Designing a minibinder for 2-C-methyl-D-erythritol 4-phosphate cytidylyltransferase

The surface this binder covers includes an acidic helix end and loop, a largely nonpolar helical stretch, and part of the target's C-terminal tail. The target is 2-C-methyl-D-erythritol 4-phosphate cytidylyltransferase from Sedimentisphaera, and the binder is a 71-residue protein with three helices.

Target sequence: MKAAVIICAAGGSTRFEGKTKKVFEKAAGKPLFLHSVNLFSEMDEVVQIILAAAEEDHEKIKLNWEANLAFAGVQLSAGGQTRGETVAKAFEMVSEAADIVAVHDAARCCLTEQWARKVLQKAYQTGAAIPASPVTATLKRVSEEGVISETVNRNSLYSAQTPQAFSRELFAKALAKCENLAEFSDDSMMAENIGAEVHIVETDDTNIKVTKKADIAVANAVISSREKKTPKTIHPFREDQMW

Starting binder: VVYRSRAARRLARRLRSLERFLRRASSRNRSIRRQLRALLRAIERSIKTSDPEVRRVLRRKRRAIRRFLDQ

Structure prediction before any mutation:
Amino acid sequence: MKAAVIICAAGGSTRFEGKTKKVFEKAAGKPLFLHSVNLFSEMDEVVQIILAAAEEDHEKIKLNWEANLAFAGVQLSAGGQTRGETVAKAFEMVSEAADIVAVHDAARCCLTEQWARKVLQKAYQTGAAIPASPVTATLKRVSEEGVISETVNRNSLYSAQTPQAFSRELFAKALAKCENLAEFSDDSMMAENIGAEVHIVETDDTNIKVTKKADIAVANAVISSREKKTPKTIHPFREDQMW
Amino acid sequence: VVYRSRAARRLARRLRSLERFLRRASSRNRSIRRQLRALLRAIERSIKTSDPEVRRVLRRKRRAIRRFLDQ
């Protein structure tokens, strides 16, 4: 099985406190997107990596990390006005040799190779798969006035994560049938829209998405804990350098 | 050359990408030179702890980068 991976780094430029765009924030001394680049570049089944970033960010990315991207064989793609346009543009660059296309949020810097492999394999077997973790917190529905209207039954509820993986042919059909790319909250929803069955691979909450500054401390703790248990001495660029 | 190790095969694939980049890049570009010096330091550390096949690929990458920086 041969996979192409699209890493989405084009959104969320105003979500962090202060002046730094989320795409340039660091966890464990590396920009969030580099954790994902390094992970997928270590996987033999991954034959293509496309980093989708806003065009205005390309100069700064090249200035600081072009050698890293070249080393990992990463192609840059211009972002669109929406996440869906960003993914569609990047998909045009996907090799016809790829059996699987996976879309991954750059902000999920704590993905493991084991989870990534399981998702890619499940998508190869079934046509579509995503990682998801069971909802463990009690969920409340709240009115505009801030009043609880119900406690939601959380049985069989899961939080969707990335990478979201699909057969290349299925993903092409889902994109072609999509009339409004902005209406879907994730890529698997496009596949659902054309009647595809999307399977899950159960993960846990350590596959976090960094959306605020406090999440960086959590990401650092997760990365540190894993390095103590299974230090990766094979990857030459895992040090706390500018890479 | 055919490598038995998954890590060595993976690194060899990325060596071709790096070599293409180095042929296109300006040797006068200070940012590229800074980035490549950091890569060299990481490669030197990894060579000391790597198995023979991985070490061979890393030495080839090191030579390519050093050649570029010597221009």

All structures and changes in binding here come from computation, not measurement. Each mutant is built on, and compared with, the best design so far. Residues belong to the binder unless assigned to the target.

1. Tyrosine in place of Leu36, proline in place of Ala38 and arginine in place of Leu39 probably impair binding. The original helix 2 residues touch target Ala67, Trp243 and Phe237, respectively. The mutant cannot be placed reliably, so its contacts are unknown, though proline may disrupt the helix. We keep the starting design.

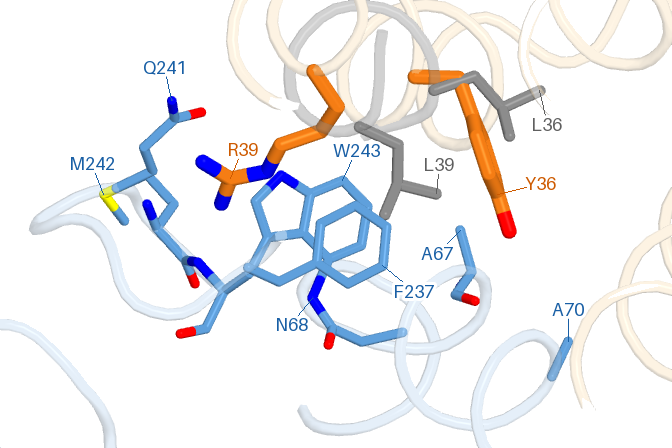
Arg39 and Tyr36, overlaid on the earlier pose near target Ala67 and Phe237, with old side chains gray, new ones orange and target residues blue. Throughout, dashed lines are the polar contacts of just the one model drawn; the discussion ignores those that don't recur across predictions.

2. With asparagine in place of Ser17 and alanine in place of Arg45, the predicted verdict is improvement. Position 17, in helix 1, trades a hydrogen bond to the target's Ala70 backbone for contact with target Phe71. Position 45 loses its salt bridge to target Glu239, which therefore seems dispensable. Both mutations carry forward.

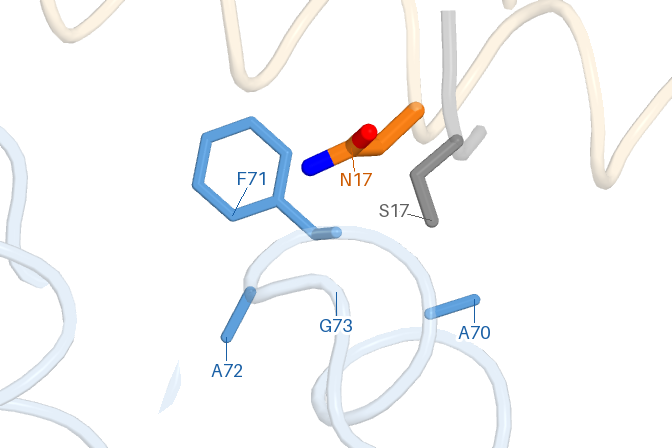
Asparagine replacing Ser17, near target Ala70 and Phe71.

3. Against the best design so far, asparagine in place of Ala42, valine in place of Thr49 and isoleucine in place of Lys61 likely win on binding by a wide margin. Asn42 adds a hydrogen bond to the target's Pro236 backbone, while Val49 makes no lasting contact. Ile61, in helix 3, meets target Phe71 as lysine did, but without bringing a charge to the ring, and Leu39 joins it there. All three carry forward, their shares of the gain unknown.

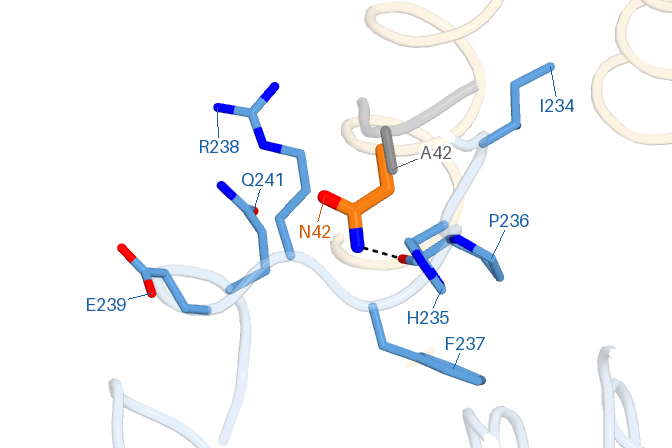
Asparagine replacing Ala42, near target Pro236 and Glu239.

4. With alanine in place of Arg10, glutamine in place of Leu11 and alanine in place of Ser46, the modelled interaction gains strength. Ala10 still touches target Glu42 but gives up salt bridges to target Glu42 and Asp44. Positions 11 and 46 remain peripheral. The binder shifts, with Arg6 now pairing with target Glu45 and Arg9 resting against target Asp44, so a small residue 10 may allow better seating. This becomes the best design so far.

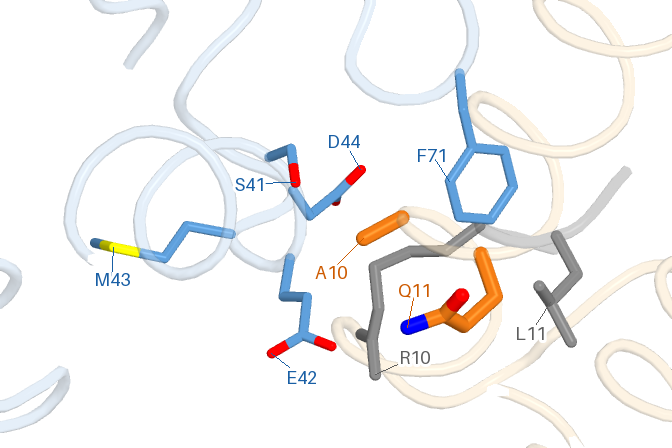
Alanine replacing Arg10 and glutamine replacing Leu11, near target Glu42, Asp44 and Phe71.

5. In the mutant with leucine in place of Ala10 and arginine in place of Gln35, the predicted interaction is greatly weakened. Leu10 still touches target Glu42. Gln35 hydrogen-bonds to the backbone of target Leu63, Glu66 and Ala67, whereas arginine lies against target Trp243 in a shifted pose. Losing that anchor is a plausible cause, and the mutant is dropped.

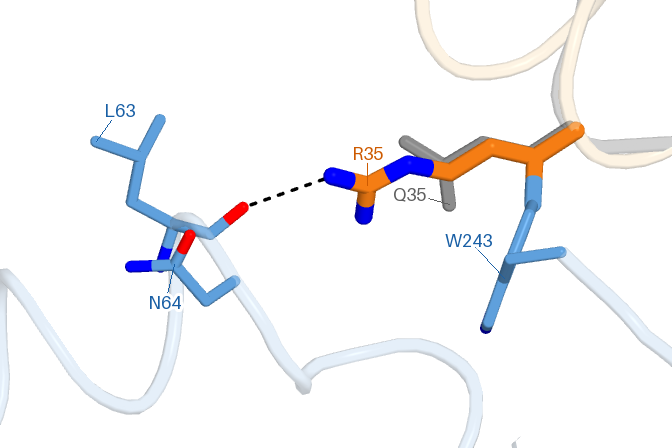
Arginine replacing Gln35, with the old binder overlaid on the new pose, near target Leu63, Asn64 and Trp243.

6. If you put alanine in place of Arg6, methionine in place of Ala10 and isoleucine in place of Ser31, predicted binding falls sharply. The salt bridge to target Glu45 disappears, and Ile31 touches target Leu63 without serine's hydrogen bond to its backbone. Met10 adds bulk beside target Glu42 but no new partner. None is kept.

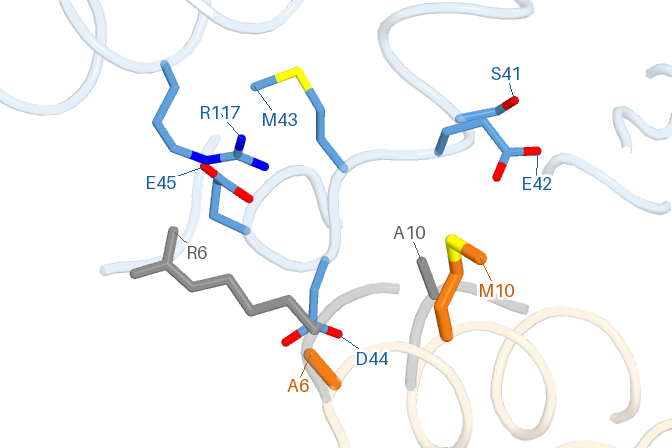
Methionine replacing Ala10 and alanine replacing Arg6, near target Glu42, Asp44 and Glu45.

7. Lysine in place of Arg9, phenylalanine in place of Leu15 and tyrosine in place of Ile61 probably impair binding severely. Lys9 keeps the charge but loses the salt bridge to target Asp44. Phe15 gives up a glancing contact with target Phe71, while Tyr61 still meets that ring, perhaps too bulkily, since the binder shifts. We discard them.

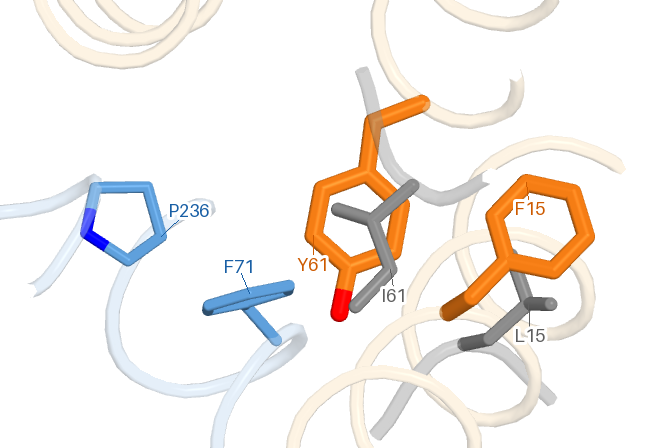
Tyrosine replacing Ile61 and phenylalanine replacing Leu15, near target Phe71 and Pro236.

8. With phenylalanine in place of Arg13, lysine in place of Phe21 and isoleucine in place of Leu39, the predicted verdict is severe impairment. Arg13 normally hydrogen-bonds to the backbone of target Met43, Asp44 and Val46, which a phenyl ring cannot do. Phe21 covers target Glu66, Ala67 and Ala70, and Leu39 touches target Phe71. No reliable pose emerges to show the new contacts, and the mutant is dropped.

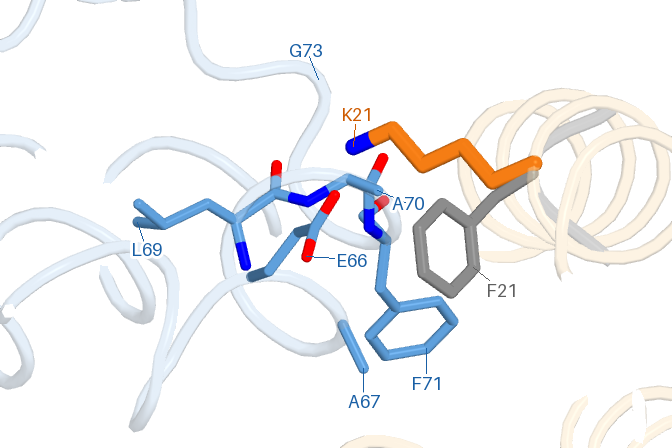
Lysine replacing Phe21, overlaid on the earlier pose near target Glu66, Ala67 and Ala70.

9. Against the best design so far, methionine in place of Arg14, serine in place of Leu18 and methionine in place of Phe21 likely lose on binding. Met14 still reaches target Phe71 but cannot keep the salt bridge to target Glu42, and it turns toward the tail. Ser18 offers target Phe71 less nonpolar surface, and Met21 no longer covers target Glu66. None carries forward.

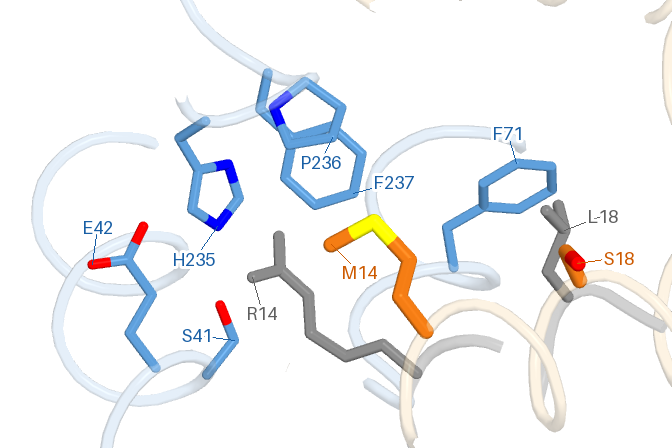
Methionine replacing Arg14 and serine replacing Leu18, near target Glu42, Phe71 and Phe237.

10. With arginine in place of Ala10, alanine in place of Arg16 and isoleucine in place of Leu39, the modelled interaction loses strength. Arg10 regains its salt bridges to target Glu42 and Asp44, but those of Arg6 and Arg9 vanish, so the arginines may compete. Ile39 leaves target Phe71 for target Ala67 and Asn68, while position 16 stays out of contact. We discard them.

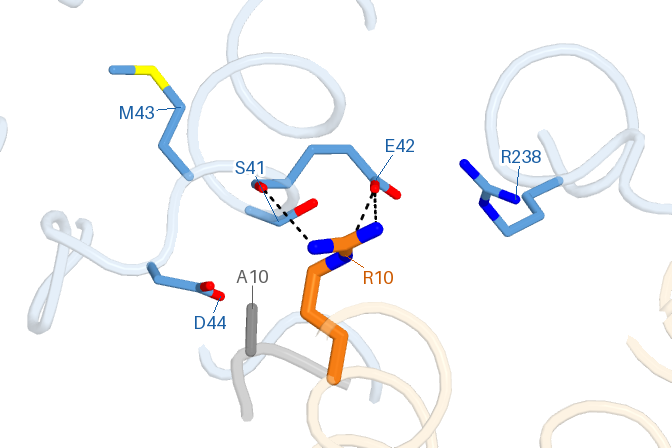
Arginine replacing Ala10, near target Glu42, Asp44 and Arg238.

11. In the mutant with lysine in place of Arg9, aspartate in place of Arg14 and tyrosine in place of Phe21, the predicted interaction is greatly weakened. Lys9 again fails to hold target Asp44, and Asp14 abandons the like-charged target Glu42 for target Arg238. Tyr21 gains a hydrogen bond to target Glu66 but loses target Ala67. The new polar contacts apparently do not compensate, and none is kept.

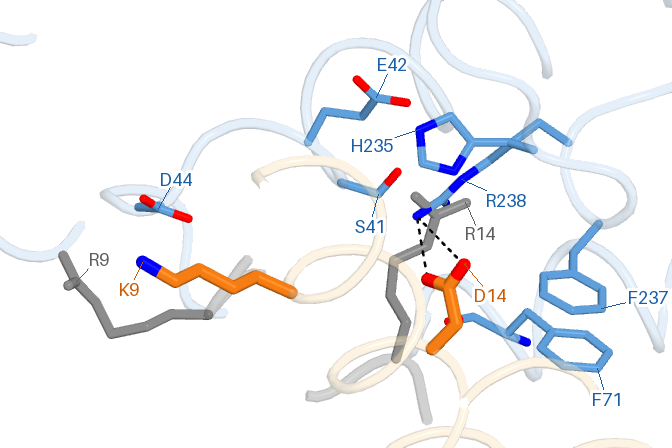
Aspartate replacing Arg14 and lysine replacing Arg9, near target Glu42, Asp44 and Arg238.

12. If you put isoleucine in place of Arg13, glutamine in place of Leu15 and glutamine in place of Asn17, predicted binding drops steeply. Gln17 keeps a hydrogen bond to the target's Phe71 backbone but lies against target Gly73, and position 15 remains marginal. Ile13 loses all of arginine's backbone hydrogen bonds, the likeliest cause. The mutant is dropped.

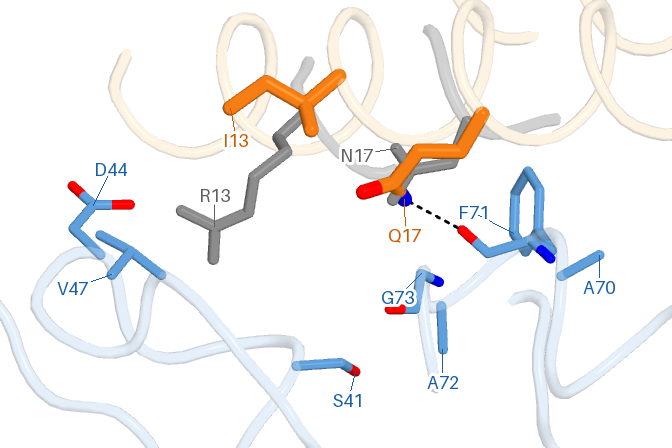
Glutamine replacing Asn17 and isoleucine replacing Arg13, near target Asp44, Phe71 and Gly73.

13. Alanine in place of Arg6, leucine in place of Phe21 and methionine in place of Ile61 probably impair binding greatly. Ala6 cannot pair with target Glu45, Leu21 loses target Glu66, and Met61 stays on target Phe71. As the binder shifts, Arg13 lets go of the backbone of target Asp44 and Val46. We discard all three.

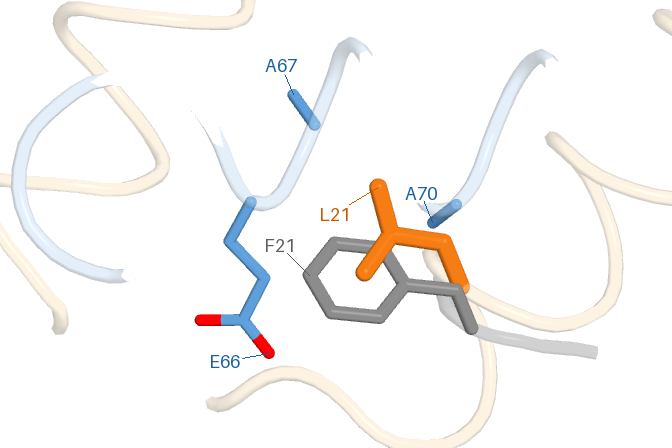
Leucine replacing Phe21, near target Glu66, Ala67 and Ala70.

14. With valine in place of Arg14 and alanine in place of Val49, the predicted verdict is severe impairment. Val14 touches target Phe71 and Phe237 but loses target Ser41 and Glu42, while Ala49 meets target Ile234. Since position 49 had little contact to lose, the missing arginine, which spans acidic and aromatic surfaces, probably matters more. Neither is kept.

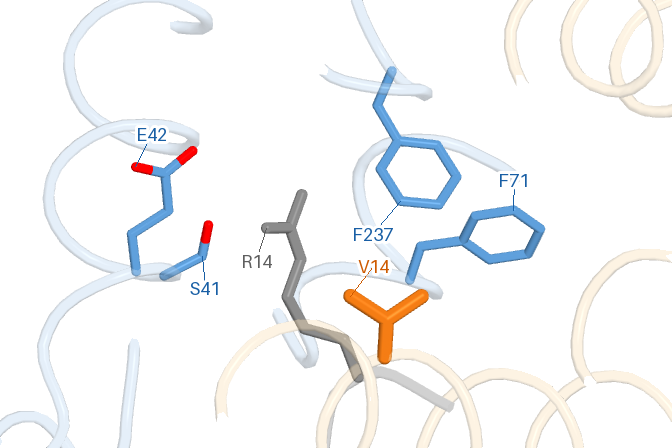
Valine replacing Arg14, near target Glu42, Phe71 and Phe237.

15. Against the best design so far, alanine in place of Arg6, glutamate in place of Arg13 and glutamate in place of Arg62 likely lose on binding. Ala6 touches target Asp44 but forms no salt bridge. Glu13, poorly suited to an acidic loop, loses the backbone hydrogen bonds, and position 62 stays off the interface. The mutant is dropped.

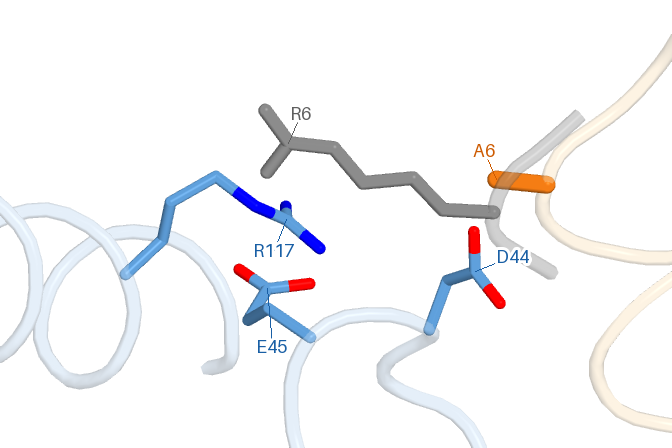
Alanine replacing Arg6, near target Asp44, Glu45 and Arg117.

16. With alanine in place of Arg6, arginine in place of Ala10 and threonine in place of Val49, the modelled interaction loses strength. Arg10 again pairs with target Glu42 and Asp44, while Arg9 loses target Asp44 and Ala6 cannot hold target Glu45. Thr49 makes no lasting contact. Where a charge sits seems to matter, and none carries forward.

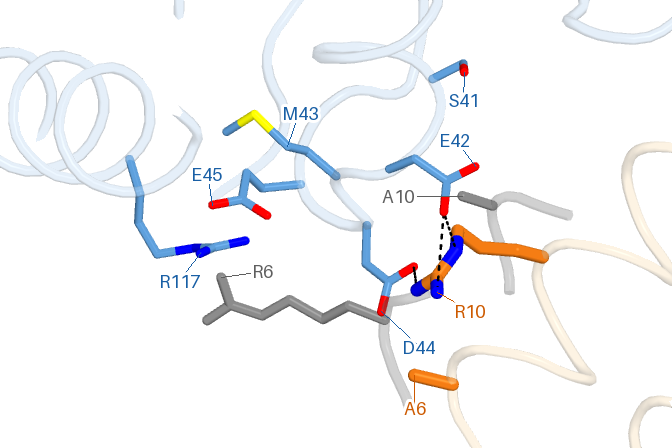
Arginine replacing Ala10 and alanine replacing Arg6, near target Glu42, Asp44 and Glu45.

17. In the mutant with isoleucine in place of Phe21 and glutamine in place of Lys48, the predicted interaction is greatly weakened. Position 48 has no lasting contact either way, which points to position 21. Isoleucine keeps only target Ala70, losing target Glu66 and Ala67, and the binder shifts. The broad ring may steady all of helix 1. Neither is kept.

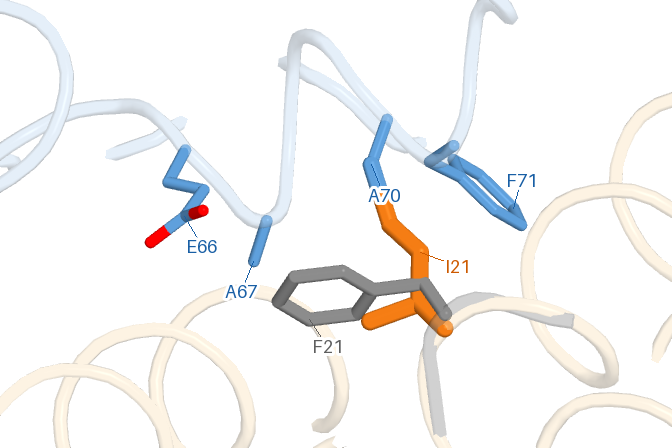
Isoleucine replacing Phe21, near target Glu66, Ala67 and Ala70.

The best design overall is mutant 4, which carries the mutations of mutants 2, 3 and 4 and is predicted to bind far better than the start.

Final binder: VVYRSRAARAQARRLRNLERFLRRASSRNRSIRRQLRALLRNIEAAIKVSDPEVRRVLRRIRRAIRRFLDQ

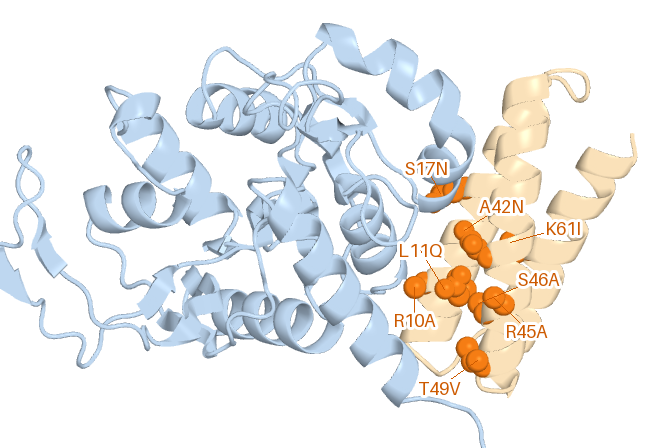
The final complex, with the target pale blue, the binder pale orange and side chains that differ from the start as orange spheres.

What does this target want? At its acidic patch, the predictions favor arginines at binder positions 6, 9 and 14 for salt bridges, arginine at 13 for backbone hydrogen bonds, and a small alanine at 10. Around target Phe71, they favor Asn17 and the aliphatic Leu18, Leu39, Ile43 and Ile61. Along the adjoining target helix, they favor Phe21 and Leu36 for nonpolar contact, with Ser31 and Gln35 bonding to the backbone.

They disfavor bulk at position 10, replacing those arginines or Phe21, and trading the main contacts for new ones on the target's tail. Because every mutant combines mutations, each preference remains an inference.